Mutations in a minibinder against a staphylococcal IrrE N-terminal-like domain-containing protein

Target sequence: MNIEGKVNNLVNELTENDIEFSVDGISSYLGIFVMYNEHISCYLEYRNHSFIYIKKDDPRKMWEDFTHELGHYLLHDTDQRTTNNMMNYKQENEANKFSLLFRMPQQIIESYELFSEQDLMTFFNEMRSAARQRLTLLYNHYCATSSVS

Starting binder, 63 residues: MSLIEELEDLDSDGLIEIIEYLLDEFIAKYEEGDEEEEEKLSFFAAEAIKFYLKHNKSHIKLR

Co-folded model of the target and the binder:
């Protein structure tokens, strides 16, 4: 299942269970420890526990960091001690893509007809650069699925 | 004595040992409900993780 599919499945699951789309709502539902700190955002697993460290910052940045690390929780089951730099780069790109898609989910964009940069920025509290990138991915998806039969 | 100063000289194996120790203690204190000790242990673990992850790594799976 691709990253889009994994995002859509999680969004559907959270919606069906009436889970608030927030750090606290999601982490409580998934059983993830969230640790606010002054230094670093990261994801780790230890003794069957999942931890997301979030560097204290403004709320938008912390939400972006949380969803990036949530991407690692869902997508990546490799020990970084045994991976190479090329694999780590790929996993970071995948977590970035997960974060962008999860912060602005396709189902919500379509349901509220949020098809401009300003719509995304206002509804999701996102910066213009993120909204622009999201629309590019969304329109590429539409083009790929609207190929002539 | 600052934990930061001690961490600067550790290699990756030493840093992993420290992280594992601190997370074991965190889990124990979480189960006891000792929120003050939880916060201290989380702070020190973040320091060790920062030194370990200084090159492009953003996640770890430990035993």
């Amino acid at each position: 299942m691709n990253i889009e599919g994994k995002v859509n499945n999680l969004v559907n699951e959270l919606t069906e269970n009436d889970i608030e789309f927030s750090v606290d709502g999601i982490s409580s539902y998934l059983g993830i420890f969230v640790m606010y700190n002054e230094h670093i955002s990261c994801y780790l697993e230890y003794r069957n526990h999942s931890f997301i460290y979030i560097k204290k910052d403004d709320p938008r940045k912390m939400w972006e960091d949380f969803t990036h690390e949530l991407g690692h929780y869902l997508l990546h089951d490799t020990d970084q001690r045994t991976t190479n730099n090329m694999m780590n780069y790929k996993q970071e790109n995948e977590a970035n893509k997960f974060s962008l898609l999860f912060r602005m989910p396709q189902q919500i964009i379509e349901s509220y007809e949020l098809f401009s940069e300003q719509d995304l920025m206002t509804f999701f509290n996102e910066m213009r650069s993120a909204a622009r990138q999201r629309l590019t991915l969304l329109y590429n998806h539409y083009c790929a699925t609207s190929s002539v039969s | 004595m600052s934990l930061i100063e001690e961490l600067e000289d550790l290699d990756s194996d030493g840093l992993i040992e420290i992280i594992e120790y601190l997370l074991d203690e965190f889990i124990a204190k979480y189960e006891e409900g000792d929120e003050e000790e939880e916060e201290k242990l989380s702070f020190f673990a973040a320091e060790a993780i920062k030194f370990y992850l200084k090159h492009n790594k953003s996640h770890i799976k430990l035993r």

All structures and binding effects described here are predictions, and none has been measured. Mutations always refer to the binder.

The site has an aromatic and nonpolar face, including target F33, M35, L44, Y46, F51 and Y53, and a more polar region around target H72, Q80, Q91 and E92. Binder helices 2 and 3 cover the first, and the C-terminal loop reaches the second. Each design is built from, and compared with, the best design so far.

1. L23A+F26V+L62W+R63K sends computed binding sharply down, and the binder cannot be placed reliably. Binder L23 originally rests on target L44, Y46 and F51, and F26 on target F33, M35 and F51. Shrinking both plausibly leaves this surface underfilled, though the loop mutations may contribute.

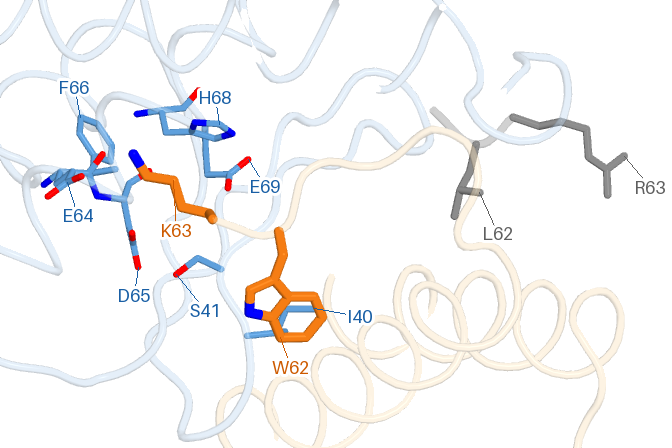
R63K and L62W, overlaid on the earlier pose near target I40, H68 and E69, with old side chains gray, new ones orange and target residues blue. These views use one predicted model apiece and draw its polar contacts as dashes; a bond that most other predictions lack is treated as absent in the text.

2. L23E+F26D is computed to be strongly unfavorable, with no dependable pose. Carboxylates replace the same nonpolar side chains, and burying charge against the target's aromatic rings is probably costly.

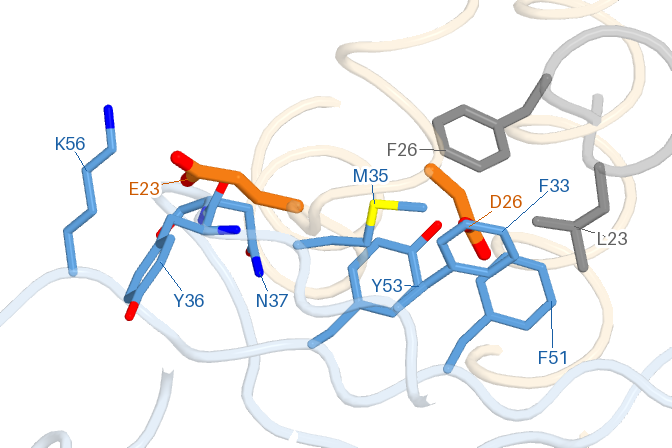
L23E and F26D, overlaid on the earlier pose near target F33, M35 and F51.

3. With A46K+R63K, computed binding falls steeply and the pose becomes uncertain. Binder R63 only grazes the target, whereas A46 sits against target N37 and Y53, where lysine may not fit.

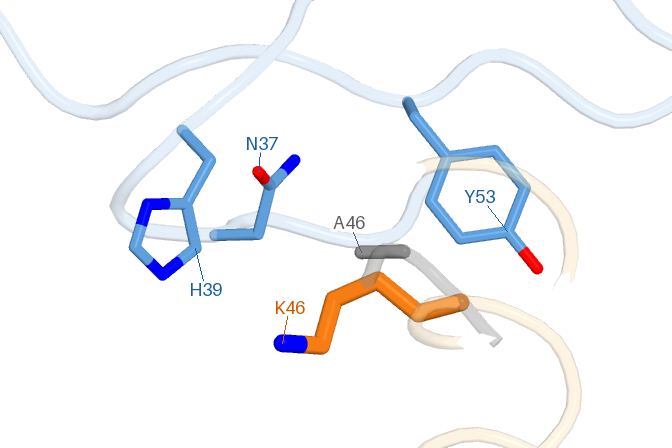
A46K with target N37, H39 and Y53.

4. L23F+A45T lowers computed binding and yields no reliable placement. Phenylalanine keeps binder position 23 nonpolar but changes its shape, while threonine adds bulk near target Y53. Either could disturb the fit.

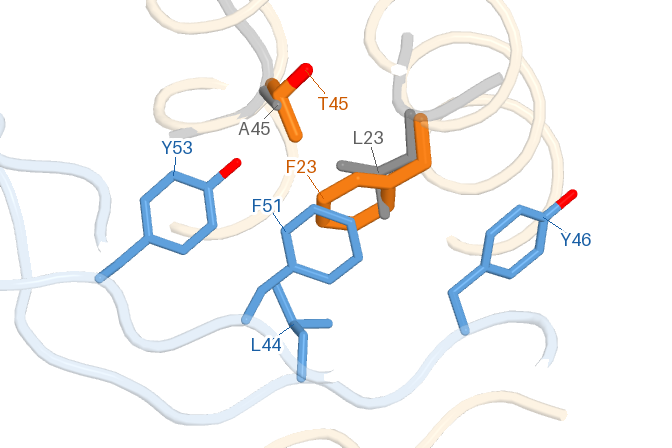
L23F and A45T with target L44, Y46, F51 and Y53.

5. Computed binding goes down for F26V+A46V+N56R+S58L, and the pose is unresolved. The mutations remove the binder's F26 ring, enlarge A46 and eliminate the S58 hydroxyl that bonds to target E92. Their effects cannot be separated.

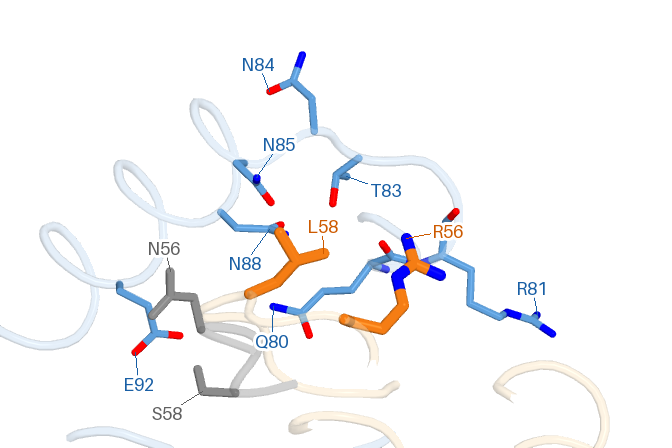
S58L and N56R, overlaid on the earlier pose near target Q80, N88 and E92.

6. I16V+E20K+S58F+R63N leaves computed binding about level and is not kept. Binder K20 still touches target Y46 but lacks the earlier backbone hydrogen bond. Binder F58 lies against target E92 instead of bonding to it, and its backbone bonds to target Q80. Binder K61 gains a salt bridge to target E45, so gains may offset losses.

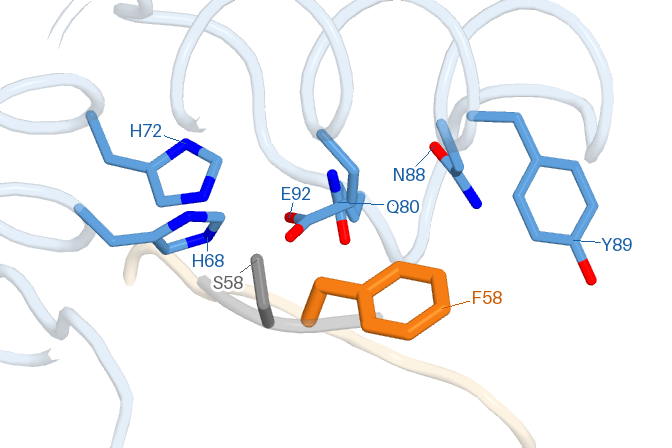
S58F with target Q80, N88 and E92.

7. E20D+N56D is computed to be unfavorable, without a trustworthy pose. Aspartate may cover target Y46 less well than binder E20 does, while the other mutation places charge near target N88. The cause remains unclear.

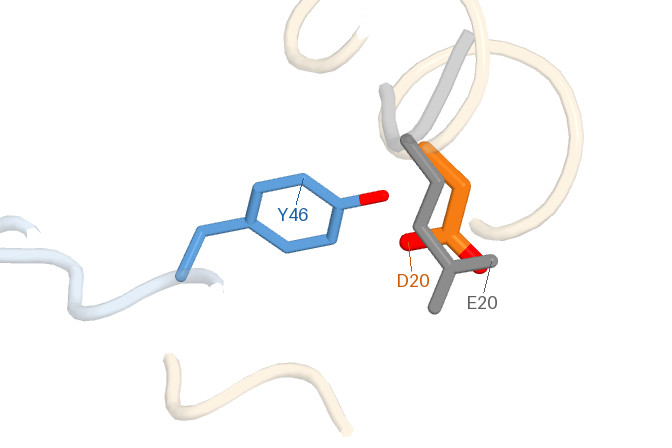
E20D with target Y46.

8. S42V+E47K makes little difference to computed binding and is set aside. Valine retains serine's contact with target M35. Lysine stays against target H39 without glutamate's hydrogen bond, suggesting that this bond is dispensable.

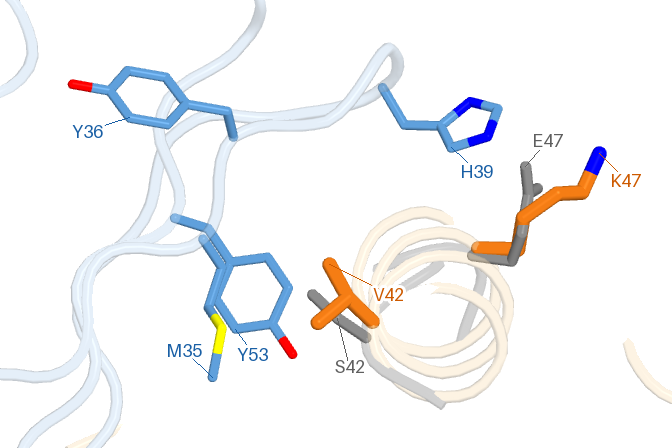
S42V and E47K with target M35, H39 and Y53.

9. With H59R+K61R, computed binding goes up sharply, and this becomes the best design so far. Binder R59 keeps histidine's hydrogen bonds to target H72 and Q91, though not its contact with target Y43. Binder position 61 shifts from target T78 and D79 to Q80 and R81, bonding to the Q80 backbone. Arginine's reach and hydrogen-bond donors probably suit this polar region, but neither mutation is tested alone.

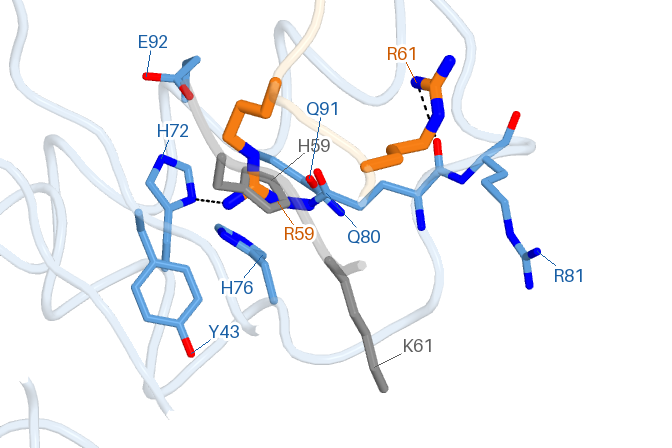
H59R and K61R with target H72, Q80, R81 and Q91.

10. L23M+Y30L brings a large drop in computed binding. Binder M23 touches target L44 as well as Y46 and F51, and L30 still meets target F33. Elsewhere, binder F26 loses target F33, S42 loses target M35 and E47 loses its bond to target H39. Other contacts form, suggesting that the helices settle differently.

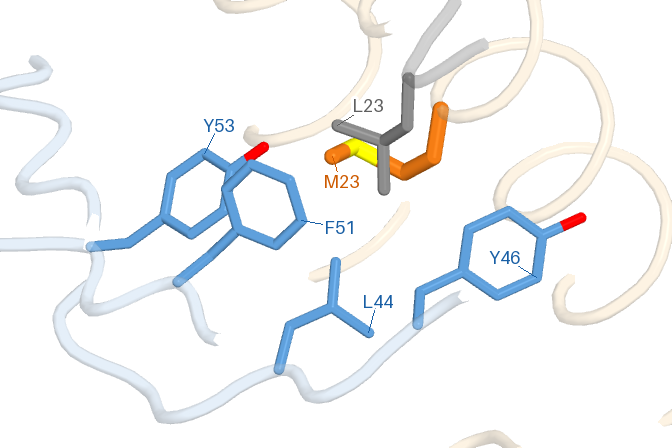
L23M with target L44, Y46 and F51.

11. F26M+A46Q is computed to be highly unfavorable, and no clear pose emerges. A flexible chain replaces the ring facing target F33 and F51, and glutamine may crowd target N37 and Y53, as lysine may in design 3.

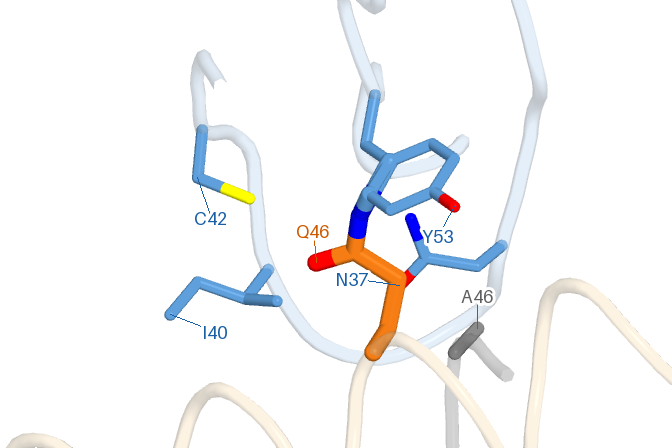
A46Q with target N37 and Y53.

12. Computed binding drops markedly with E20W+R59F. Binder W20 remains on target Y46 without the backbone hydrogen bond. Binder F59 leaves target H72 and Q91 for C42 and L44. Its ring cannot replace arginine's hydrogen bonds, a likely source of the loss.

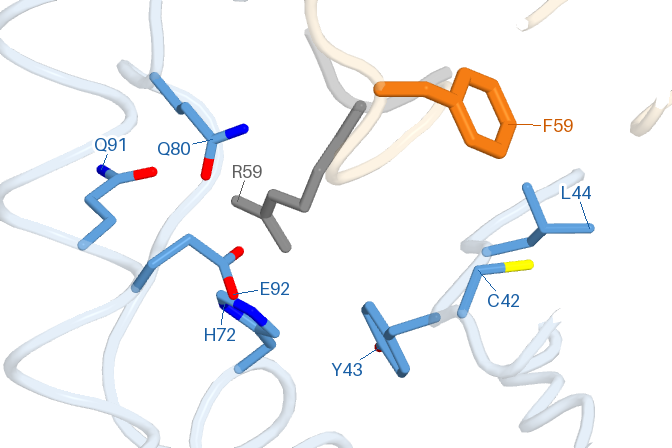
R59F with target C42, L44, H72 and Q91.

13. S42L+E47I raises computed binding, and both mutations are carried forward. Binder L42 reaches beyond target M35 to F51, and its backbone bonds to target Y53. Binder I47 rests on target H39 without a hydrogen bond. Neighboring contacts also shift, with binder I49 regaining target L44. Leucine may fill space that serine and the valine of design 8 leave open, although isoleucine could share the credit.

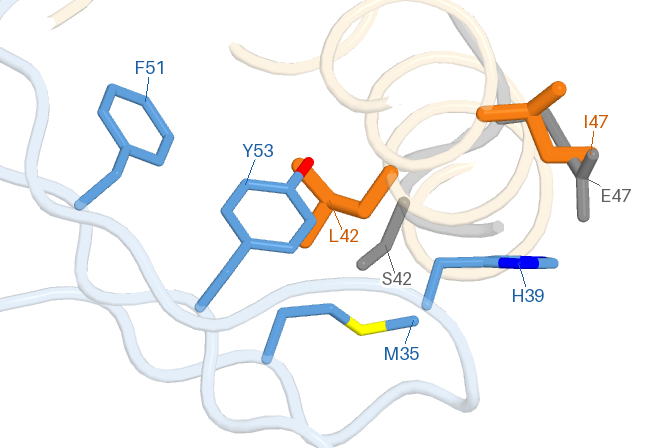
S42L and E47I with target M35, H39, F51 and Y53.

14. L23I+A46W+I49V+L62I takes computed binding far down and leaves the placement uncertain. Tryptophan is probably too large for the alanine site beside target N37 and Y53. The other mutations reshape side chains that touch target L44 and Y46, so the cause may be shared.

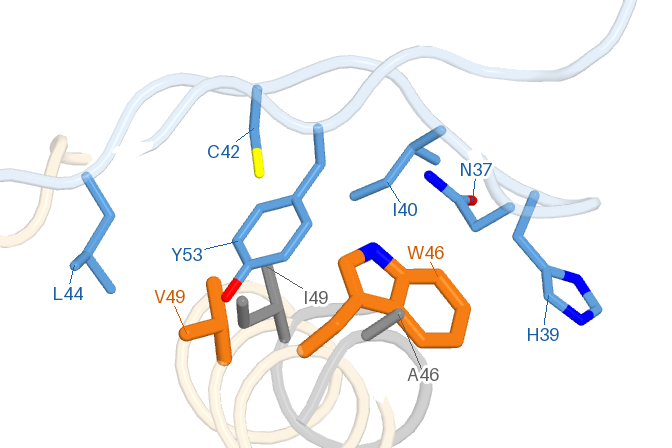
A46W and I49V with target N37, I40, L44 and Y53.

15. D24H+K50E is computed to be unfavorable. Binder H24 still touches target Y46 but loses aspartate's hydrogen bond to it and the salt bridge to target R47. Binder E50 gains a hydrogen bond to target H39, which apparently does not compensate.

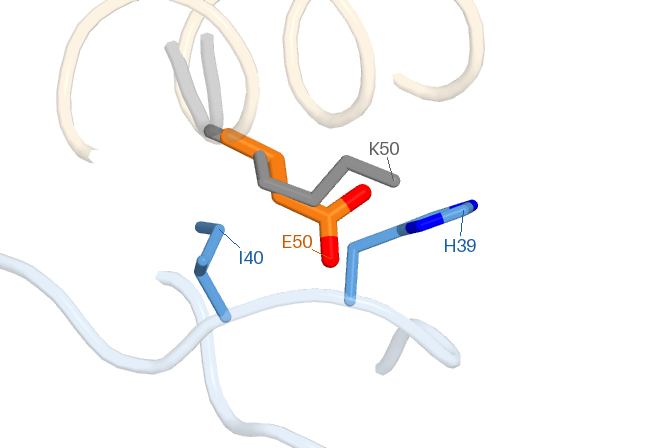
K50E with target H39 and I40.

16. For E20R+L23V+E39K+R63K, computed binding falls heavily and no pose is dependable. Valine offers less surface to target Y46 and F51 than leucine does. Reversing the charge at binder positions 20 and 39 may also matter, although design 6 tolerates lysine at 20.

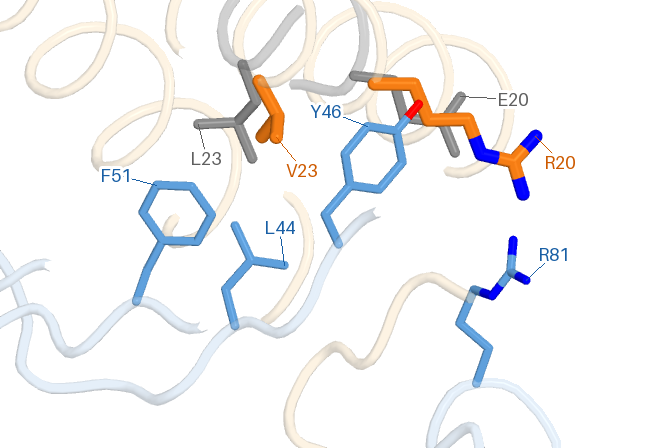
L23V and E20R with target L44, Y46, F51 and R81.

17. L42R+R59K cuts computed binding substantially. Binder R42 keeps target M35 but loses F51 and the bond to Y53. Binder K59 abandons target H72 and Q91 for Q80 and a salt bridge to E92. Positive charge alone thus seems unable to reproduce arginine's contacts at 59.

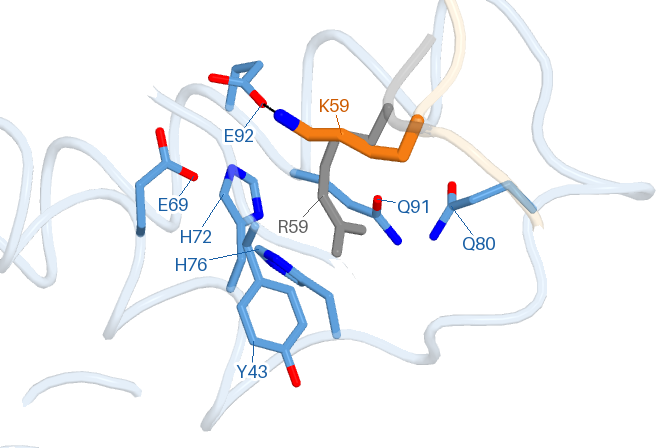
R59K with target H72, Q80, Q91 and E92.

18. Computed binding goes up with I4Y+I27L+F43A+R63N, making it the best design so far. Binder L27 keeps target H49 and exchanges Y46 for F33 and R47. Binder Y4 has no lasting target contact, while A43 and N63 only brush the surface. The repacking at 27 is a plausible explanation, but it is not isolated.

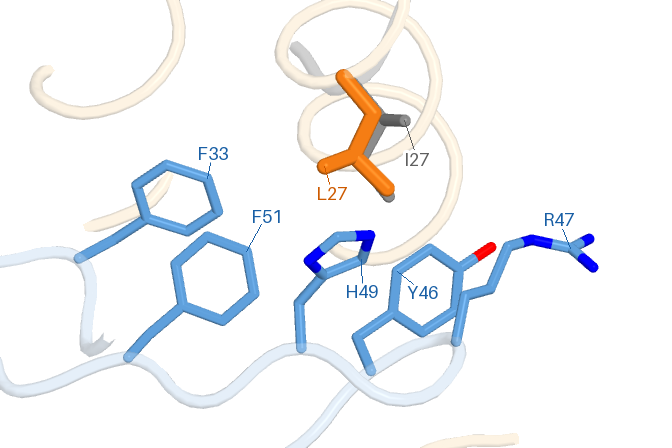
I27L with target F33, Y46, R47 and H49.

19. S58G+L62R reduces computed binding. Binder R62 gives up leucine's contact with target Y46 and only skims target E45, while binder I60 loses target L44. Lost nonpolar contact and glycine's flexibility may both loosen the loop.

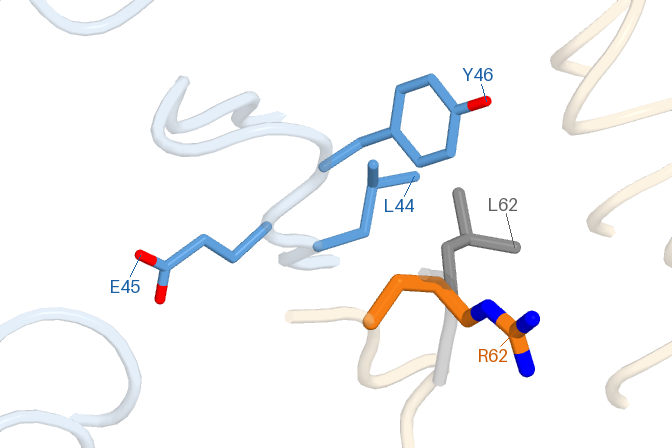
L62R with target L44, E45 and Y46.

The best design overall is design 18, which carries I4Y+I27L+S42L+F43A+E47I+H59R+K61R+R63N. Its computed binding is far above that of the starting binder, and its interface is predicted with confidence.

Final sequence: MSLYEELEDLDSDGLIEIIEYLLDEFLAKYEEGDEEEEEKLLAFAAIAIKFYLKHNKSRIRLN

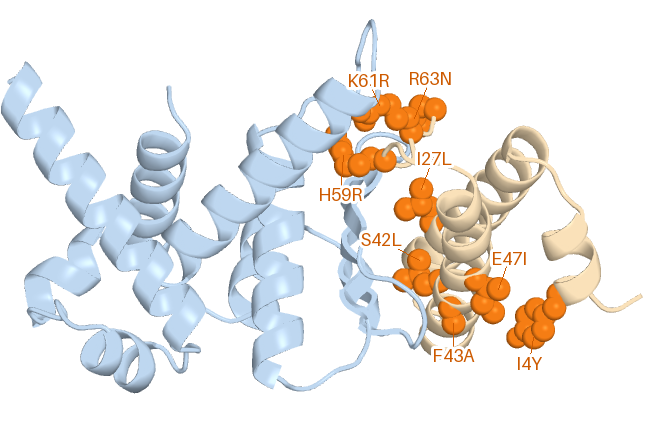
The final complex, with the target pale blue, the binder pale orange and side chains that differ from the start as orange spheres.

The predictions favor closely fitted nonpolar side chains over the target's aromatic face: binder L23 on target Y46 and F51, F26 on target F33 and F51, L27 and Y30 on target F33, and L42 on target M35 and F51. On helix 3 they also favor a small alanine at 46, facing target N37 and Y53, with I47 on target H39 and I49 on target L44 and Y53. Binder E20 and D24 supply polar contacts around target Y46 and R47. In the loop, the preference is for R59 at target H72 and Q91, R61 at target Q80, and nonpolar I60 and L62 on target L44 and Y46.

The predictions disfavor replacing binder L23 or F26, even with other nonpolar residues, enlarging A46, removing the D24 carboxylate, putting arginine at 42 or 62, and using lysine or phenylalanine at 59. Because every design combines mutations, each single-position preference remains an inference.